# A nanobody against a Planctomycetota phosphatase-domain protein

A phenylalanine projects from a helix rich in glutamate and aspartate, beside a short strand and a charged loop. This is the site the nanobody approaches on its target, a tyrosine specific protein phosphatases domain-containing protein from Planctomycetota. All structures here are computed, so every effect on binding is a prediction rather than a measurement.

Target: MDEIIPNLFITERLVANNLPEDAYQVLLLSLTPLKREHVHVAVDDAVPWSCEMLQFIVDTISEWLADGERVCVACDAGISRSAGAVTAYLVSQGMDVDGALRLVKSKRSITKPHPLIVESIIRCSSQKKD

Starting nanobody: QVQLVETGGGLVQAGGSLRLSCAASGNFVSFNTMGWYRQAPGKQRELVAAIYNIGATKYADSVQGRFTISRDNAKNAVYLQMNSLTPEDTAVYFCNASYSRSFRRGETYDYWGQGTQVTVSS

The predicted pose of the binder on its target:
């Protein structure tokens, strides 16, 4: 499990499922749920994401961090979907997409968000108006 | 004015099933979040299940795998399929609808139904 920025983590399913419930909020991007309490976005790898889904992911992470929670974003292997979700959050905070991808990679070197997820982040960032 | 009306509560034996339904009526825009909370006598109201407009879900640990939440956005309705019921599931179940952008605890403009009793006998 790797901390990308203060209180924001990426990990794999097995690690996320065993995190203390009173210590972590868990966002799961996978087709199958965990056995512990979590927010579940039932999504496969290698598909484009809707702007509504990206906004929900960003809002969930943002609100948990604003409350002082430790936030764990997980998928099955902690490589693609969870990295994409955290990248989307970083972009929403003002980073460019390439900068966000490099930060995530620097903290968790195995990450490789699927190109369709990255393309969705780029598409929805250019459409978003604050 | 928004009203949420729950149906489908009742008495059932342990191991049985119930399906709760809740529909919103009145003057409103589509809700972001809909869900079910429950309160047993002498206990605090707790989340049972919530569902966001894009289909993301959250369940309490105690109901995970036994309960399934679903929604019909066109009807502004939410449903709770409750399987493998135990006496510990006995409570008043409340429908909730919200414009909240996440599954955080209640915010301004949270709407609640009056509740429906679910009683599970041993």
């Amino acid at each position: 499990m790797d901390e990308i920025i203060p209180n924001l983590f990426i990990t794999e399913r097995l690690v996320a499922n065993n995190l203390p419930e009173d210590a972590y909020q868990v966002l799961l991007l996978s087709l199958t749920p965990l056995k512990r309490e979590h927010v579940h976005v039932a999504v496969d790898d290698a598909v484009p994401w809707s702007c509504e889904m990206l906004q929900f992911i960003v809002d969930t992470i943002s609100e948990w961090l604003a409350d002082g929670e430790r936030v764990c974003v997980a998928c099955d292997a902690g490589i693609s979907r969870s990295a994409g979700a955290v990248t989307a959050y970083l972009v929403s905070q003002g980073m460019d997409v390439d900068g966000a991808l490099r930060l995530v990679k620097s903290k968790r070197s195995i990450t490789k968000p699927h190109p369709l997820i990255v393309e969705s982040i780029i598409r929805c960032s250019s459409q978003k108006k604050d | 004015q928004v009203q949420l009306v729950e149906t489908g509560g009742g008495l059932v034996q342990a191991g049985g099933s119930l399906r709760l339904s809740c529909a919103a009526s009145g003057n409103f825009v589509s809700f972001n979040t809909m869900g079910w909370y429950r309160q047993a006598p002498g206990k605090q109201r707790e989340l049972v299940a919530a569902i966001y407009n894009i289909g993301a879900t959250k369940y309490a640990d105690s109901v995970q795998g036994r309960f399934t939440i679903s929604r019909d956005n066109a009807k502004n309705a939410v449903y709770l399929q409750m399987n493998s019921l135990t006496p510990e599931d006995t409570a008043v179940y409340f429908c909730n609808a919200s414009y909240s952008r996440s599954f955080r605890r209640g915010e301004t403009y949270d709407y609640w139904g009056q509740g429906t009793q679910v009683t599970v006998s041993s």

Numbering runs sequentially along each chain and follows no antibody scheme. At the start, the binder's CDR2 loop meets the strand and target Phe56, while CDR3 reaches the same ring and the acids Asp59, Glu63 and Asp67. Each trial is compared with the baseline, the best design so far.

## CDR2 at the strand and helix

What do Ile54Pro and Ala56Ile do together in the binder? The pair underperforms badly in silico. In the baseline, Ile54 rests against target Glu52, and Ala56 against target Val41 and Phe56; the variant finds no reliable placement. Proline may distort the loop, or isoleucine may crowd the alanine's site, but the trial cannot separate them.

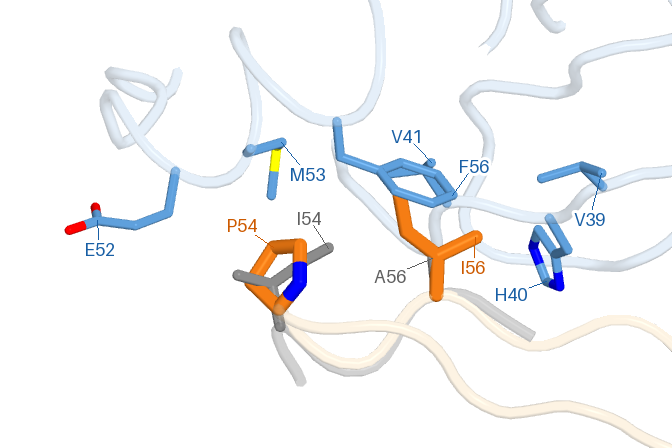
Ile54Pro and Ala56Ile laid onto the earlier pose, with old side chains gray, new ones orange, and target Val39, His40, Val41, Glu52, Met53 and Phe56 blue. Here and below, any dashes link polar atoms that lie close in one sampled model; some don't hold up in repeat predictions, and the text doesn't count them.

How does the binder fare with Asn53Lys? This change is predicted to be beneficial and joins the baseline. The asparagine has no lasting contact, whereas lysine reaches target Glu52 and forms a salt bridge. A longer, positive side chain plausibly makes use of an acid that was out of reach.

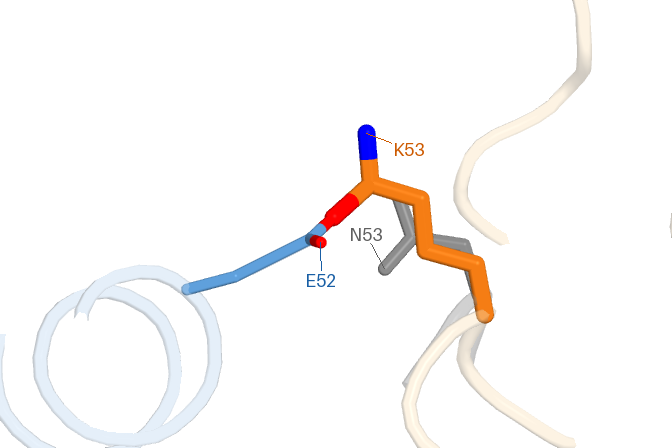
Asn53Lys beside target Glu52.

What follows from Thr57Ile? It is expected to hurt severely. Binder Thr57 makes a backbone-to-backbone hydrogen bond with target His40, and the variant cannot be placed with confidence. Isoleucine has the same backbone groups, so that bond alone does not explain the result. The missing hydroxyl or added bulk may disturb the local shape.

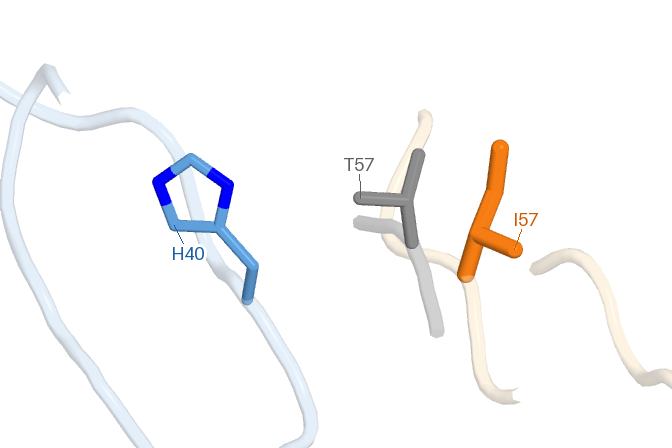
Thr57Ile beside target His40.

## Around target Phe56 and Asp59

What is the effect of Arg101Leu in CDR3? The variant underperforms in silico. Arginine lies against target Asp59 and pairs with its charge. Leucine touches Asp59 and Phe56 but cannot form the salt bridge. Although binder Ile54 gains contact with Phe56, binder Phe103 loses both Val39 and Phe56, so the new nonpolar contacts appear to be a poor trade.

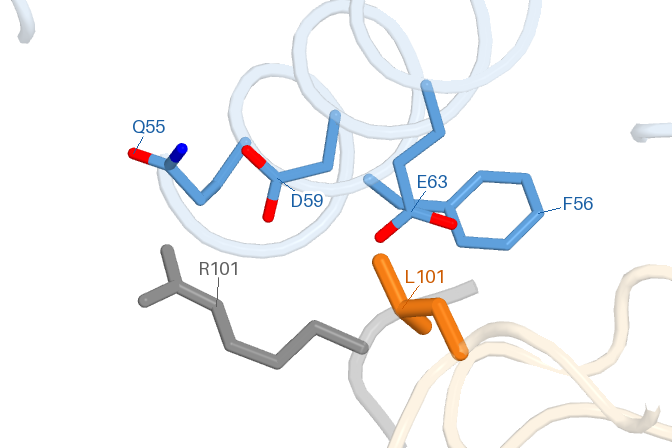
Arg101Leu with target Gln55, Phe56, Asp59 and Glu63.

And Arg101Tyr? It is predicted to be deleterious. Tyrosine only grazes target Phe56 and Asp59, and the salt bridge is again absent. With both an aliphatic and an aromatic replacement falling short, positive charge is the likely advantage of arginine.

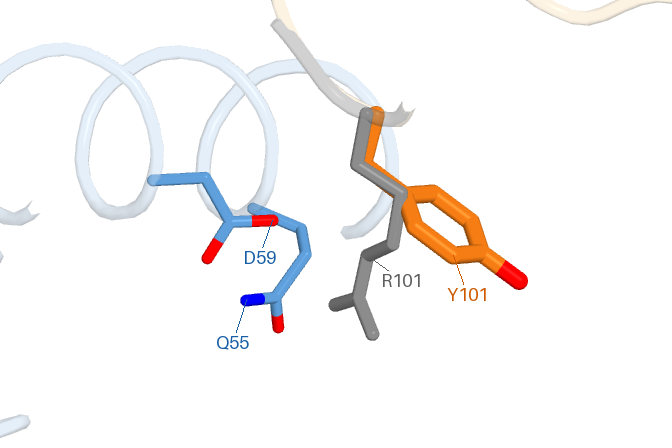
Arg101Tyr with target Gln55 and Asp59.

How do Ile54Leu and Ala56Tyr compare with the baseline? Together they are expected to hurt greatly. Binder Ile54 contacts target Glu52 and Met53, and binder Ala56 fits against Val41 and Phe56, but no dependable pose emerges after the changes. Both trials that enlarge Ala56 end this way, which suggests limited room, though each also alters Ile54.

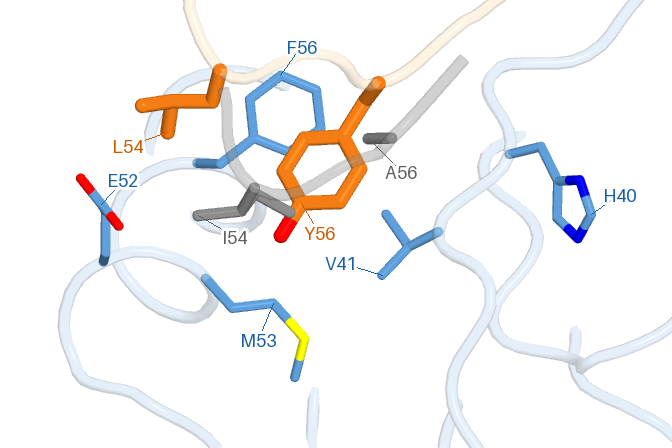
Ile54Leu and Ala56Tyr with target His40, Val41, Glu52, Met53 and Phe56.

What happens with Phe103Leu in CDR3? This design underperforms in silico. The binder's ring lies against target Val39 and Phe56, while leucine keeps no regular contact. Binder Ile54 and Arg101 pick up contacts with Phe56, but the salt bridges from Lys53 to Glu52 and Arg101 to Asp59 disappear. The larger, flat side chain probably helps seat both loops.

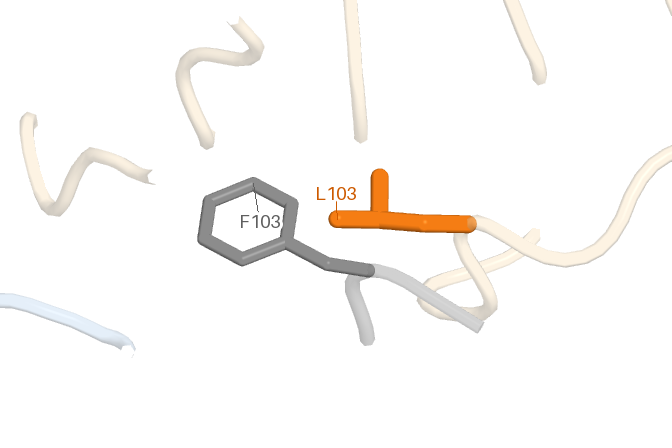
Phe103Leu, with the old binder laid onto the new pose.

## The CDR2 flank, CDR3 and CDR1

What does Tyr59His do in CDR2? It is predicted to be neutral and is not kept. Either ring only brushes target Glu37 and His38, so little seems to be at stake. Binder Gln64 gains a hydrogen bond to the backbone of target Leu34, without evident benefit.

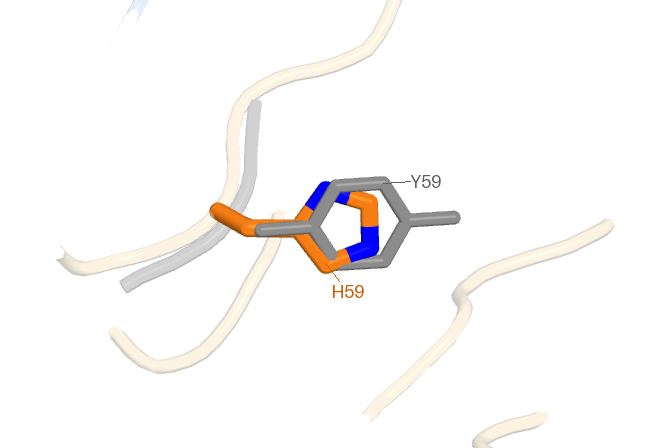
Tyr59His in the binder.

How does Ser102Thr fare in CDR3? It outperforms the baseline in silico and is carried forward with Lys53. Serine hydrogen-bonds to target Glu63. Threonine retains that bond and also nestles against Asp59 and Glu63, so its extra methyl group likely improves the fit while the hydroxyl keeps its role.

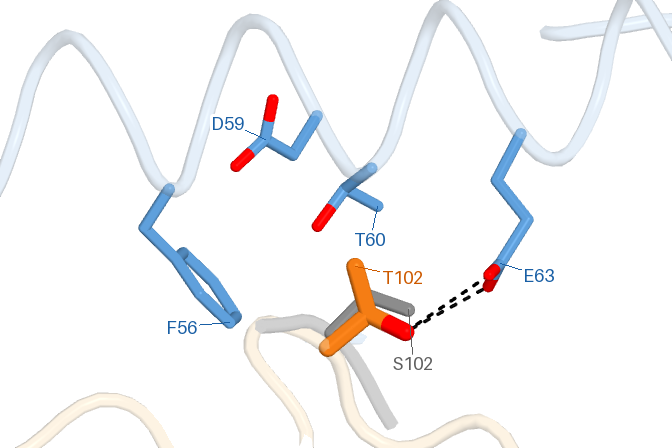
Ser102Thr with target Phe56, Asp59, Thr60 and Glu63.

What about Phe28Ile in CDR1? The change is expected to make little difference, and the baseline stands. Neither side chain engages the target consistently, as fits a position outside the interface.

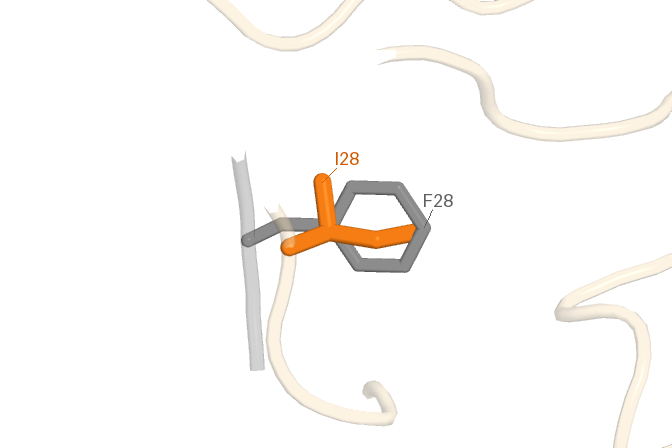
Phe28Ile in the binder.

What comes of Tyr59Lys? The variant performs about level in silico, so tyrosine stays. Despite its positive charge, lysine merely skims target Glu37 and His38, as tyrosine does, while binder Gln64 gains a hydrogen bond to the backbone of target Arg36. A nearby acid does not guarantee a salt bridge.

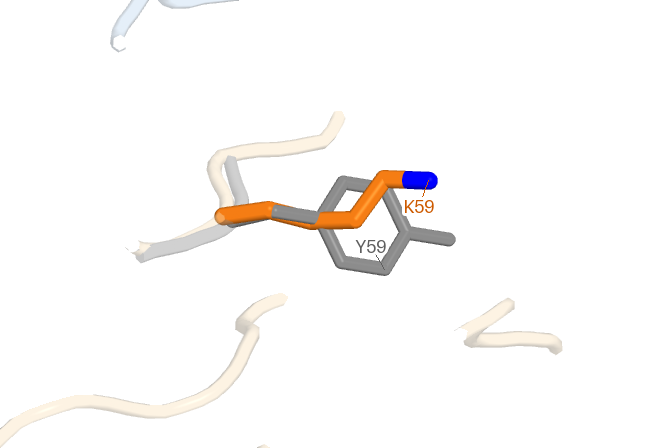
Tyr59Lys in the binder.

How does Val29Ser affect the design? It is predicted to be neutral and is left out. This CDR1 position makes no persistent target contact with either side chain, which may be why polarity matters little.

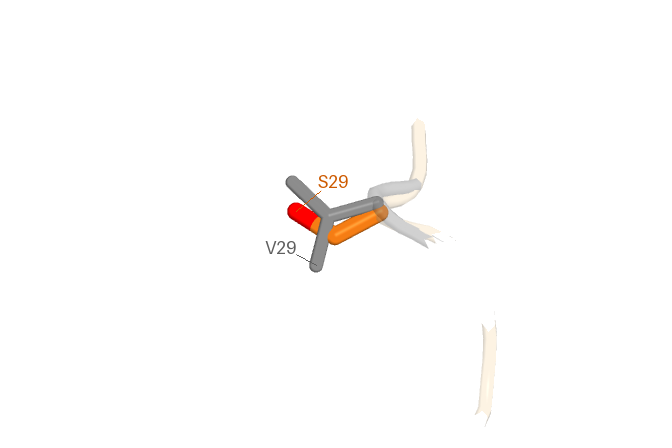
Val29Ser in the binder.

## Along the helix, from Asp67 to Phe56

What does Arg104Asn do in CDR3? It is predicted to be strongly deleterious. In this baseline, arginine leans on target Glu63 and forms a salt bridge with it; asparagine has no stable contact. Binder Lys53 also loses Glu52, and Thr102 loses Asp59. New contacts from binder Ile54 to Phe56 and from Arg101 to Asp59 and Glu63 do not compensate. A short, neutral side chain seems unable to hold this part of the loop against the acids.

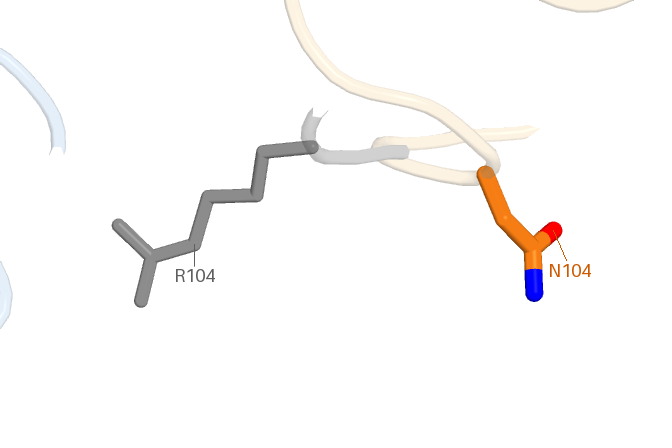
Arg104Asn, with the old binder laid onto the new pose.

And Arg104Lys? It roughly matches the baseline in silico, and arginine is retained. Lysine still touches target Glu63, but the salt bridge shifts to Asp67, and binder Glu107 comes near the like-charged Glu63. Set beside asparagine, this suggests that length and positive charge matter more than which acid is the partner.

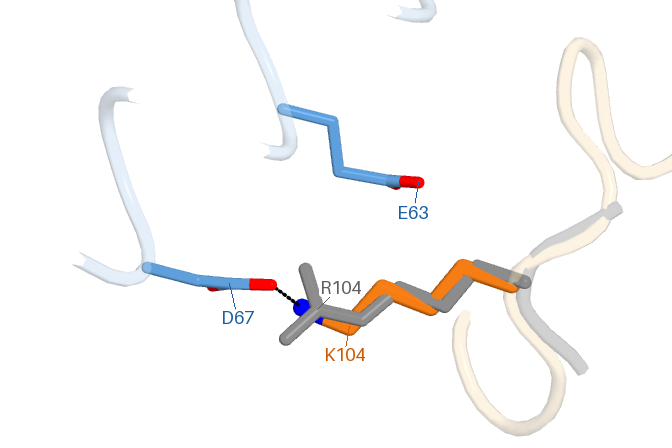
Arg104Lys with target Glu63 and Asp67.

What results from combining Thr33Ile and Tyr52Ala in the binder? The pair is expected to help, and both changes enter the baseline. Alanine touches target Phe56, as tyrosine does, and Ile33 grazes that ring where threonine has no regular contact. Binder Ile54 now reaches Phe56, Arg101 settles against Asp59, and Thr102 meets Thr60, although the salt bridges from Lys53 to Glu52 and Arg104 to Glu63 are lost. Removing the bulky tyrosine may let the loops close around the helix, but neither change is tested alone.

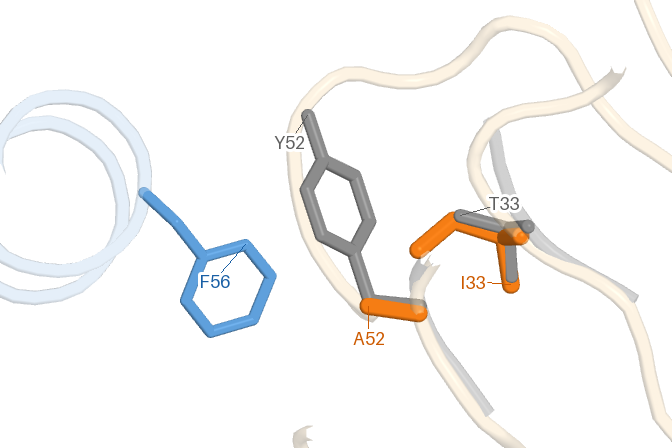
Thr33Ile and Tyr52Ala beside target Phe56.

How do Ala52Arg and Arg104Leu fare together? They underperform by a wide margin in silico. In the baseline, binder Ala52 contacts target Phe56 and Arg104 pairs with target Asp67; the variant has no trustworthy pose. Crowding the ring with a large charged group and removing a salt bridge are both plausible causes, and their shares are unknown.

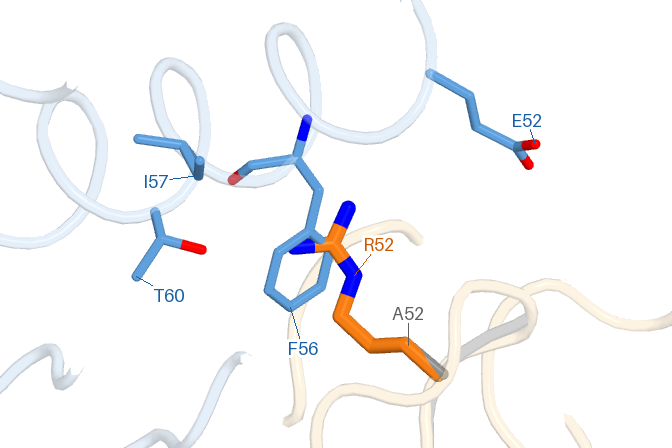
Ala52Arg laid onto the earlier pose, with target Glu52, Phe56, Ile57 and Thr60.

## The whole interface

The best design carries Thr33Ile, Tyr52Ala, Asn53Lys and Ser102Thr. It far outperforms the starting nanobody in silico, and its interface is modelled with confidence.

Final nanobody: QVQLVETGGGLVQAGGSLRLSCAASGNFVSFNIMGWYRQAPGKQRELVAAIAKIGATKYADSVQGRFTISRDNAKNAVYLQMNSLTPEDTAVYFCNASYSRTFRRGETYDYWGQGTQVTVSS

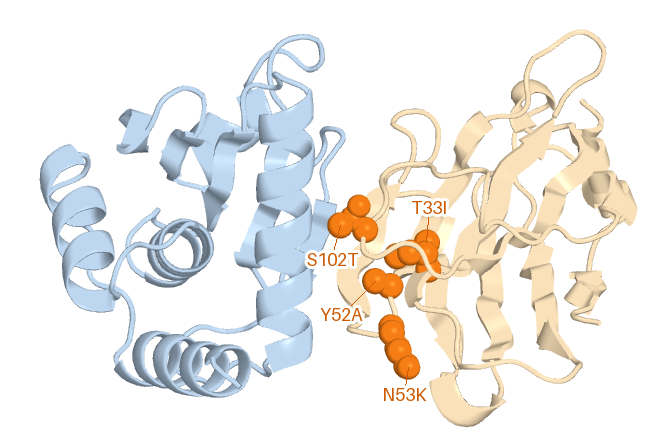
The final complex, with the target pale blue, the binder pale orange and the side chains that differ from the start as orange spheres.

The predictions favor a close nonpolar fit around target Phe56, supplied by binder Ala52, Ile54, Ala56 and the aromatic Phe103, with Ile33 at the edge. Alongside, binder Thr57 pairs with the backbone of target His40, and Lys58, which no trial varies, forms a salt bridge with target Glu37.

Along the acidic helix, they favor long, positive side chains: arginine at binder position 101 for target Asp59, and arginine or lysine at 104 for Glu63 or Asp67. Threonine at 102 offers both a hydroxyl and a snug fit. Lysine at 53 is predicted to help when introduced, though its salt bridge is absent from the final model.

The predictions disfavor the uncharged replacements tried at binder positions 101 and 104, leucine at 103 and isoleucine at 57. Bulk at 56, replacement of Ile54 and arginine at 52 also look risky, on evidence from paired changes only. The changes tried at 28, 29 and 59, which have little or no contact with the target, are expected to bring neither gain nor loss.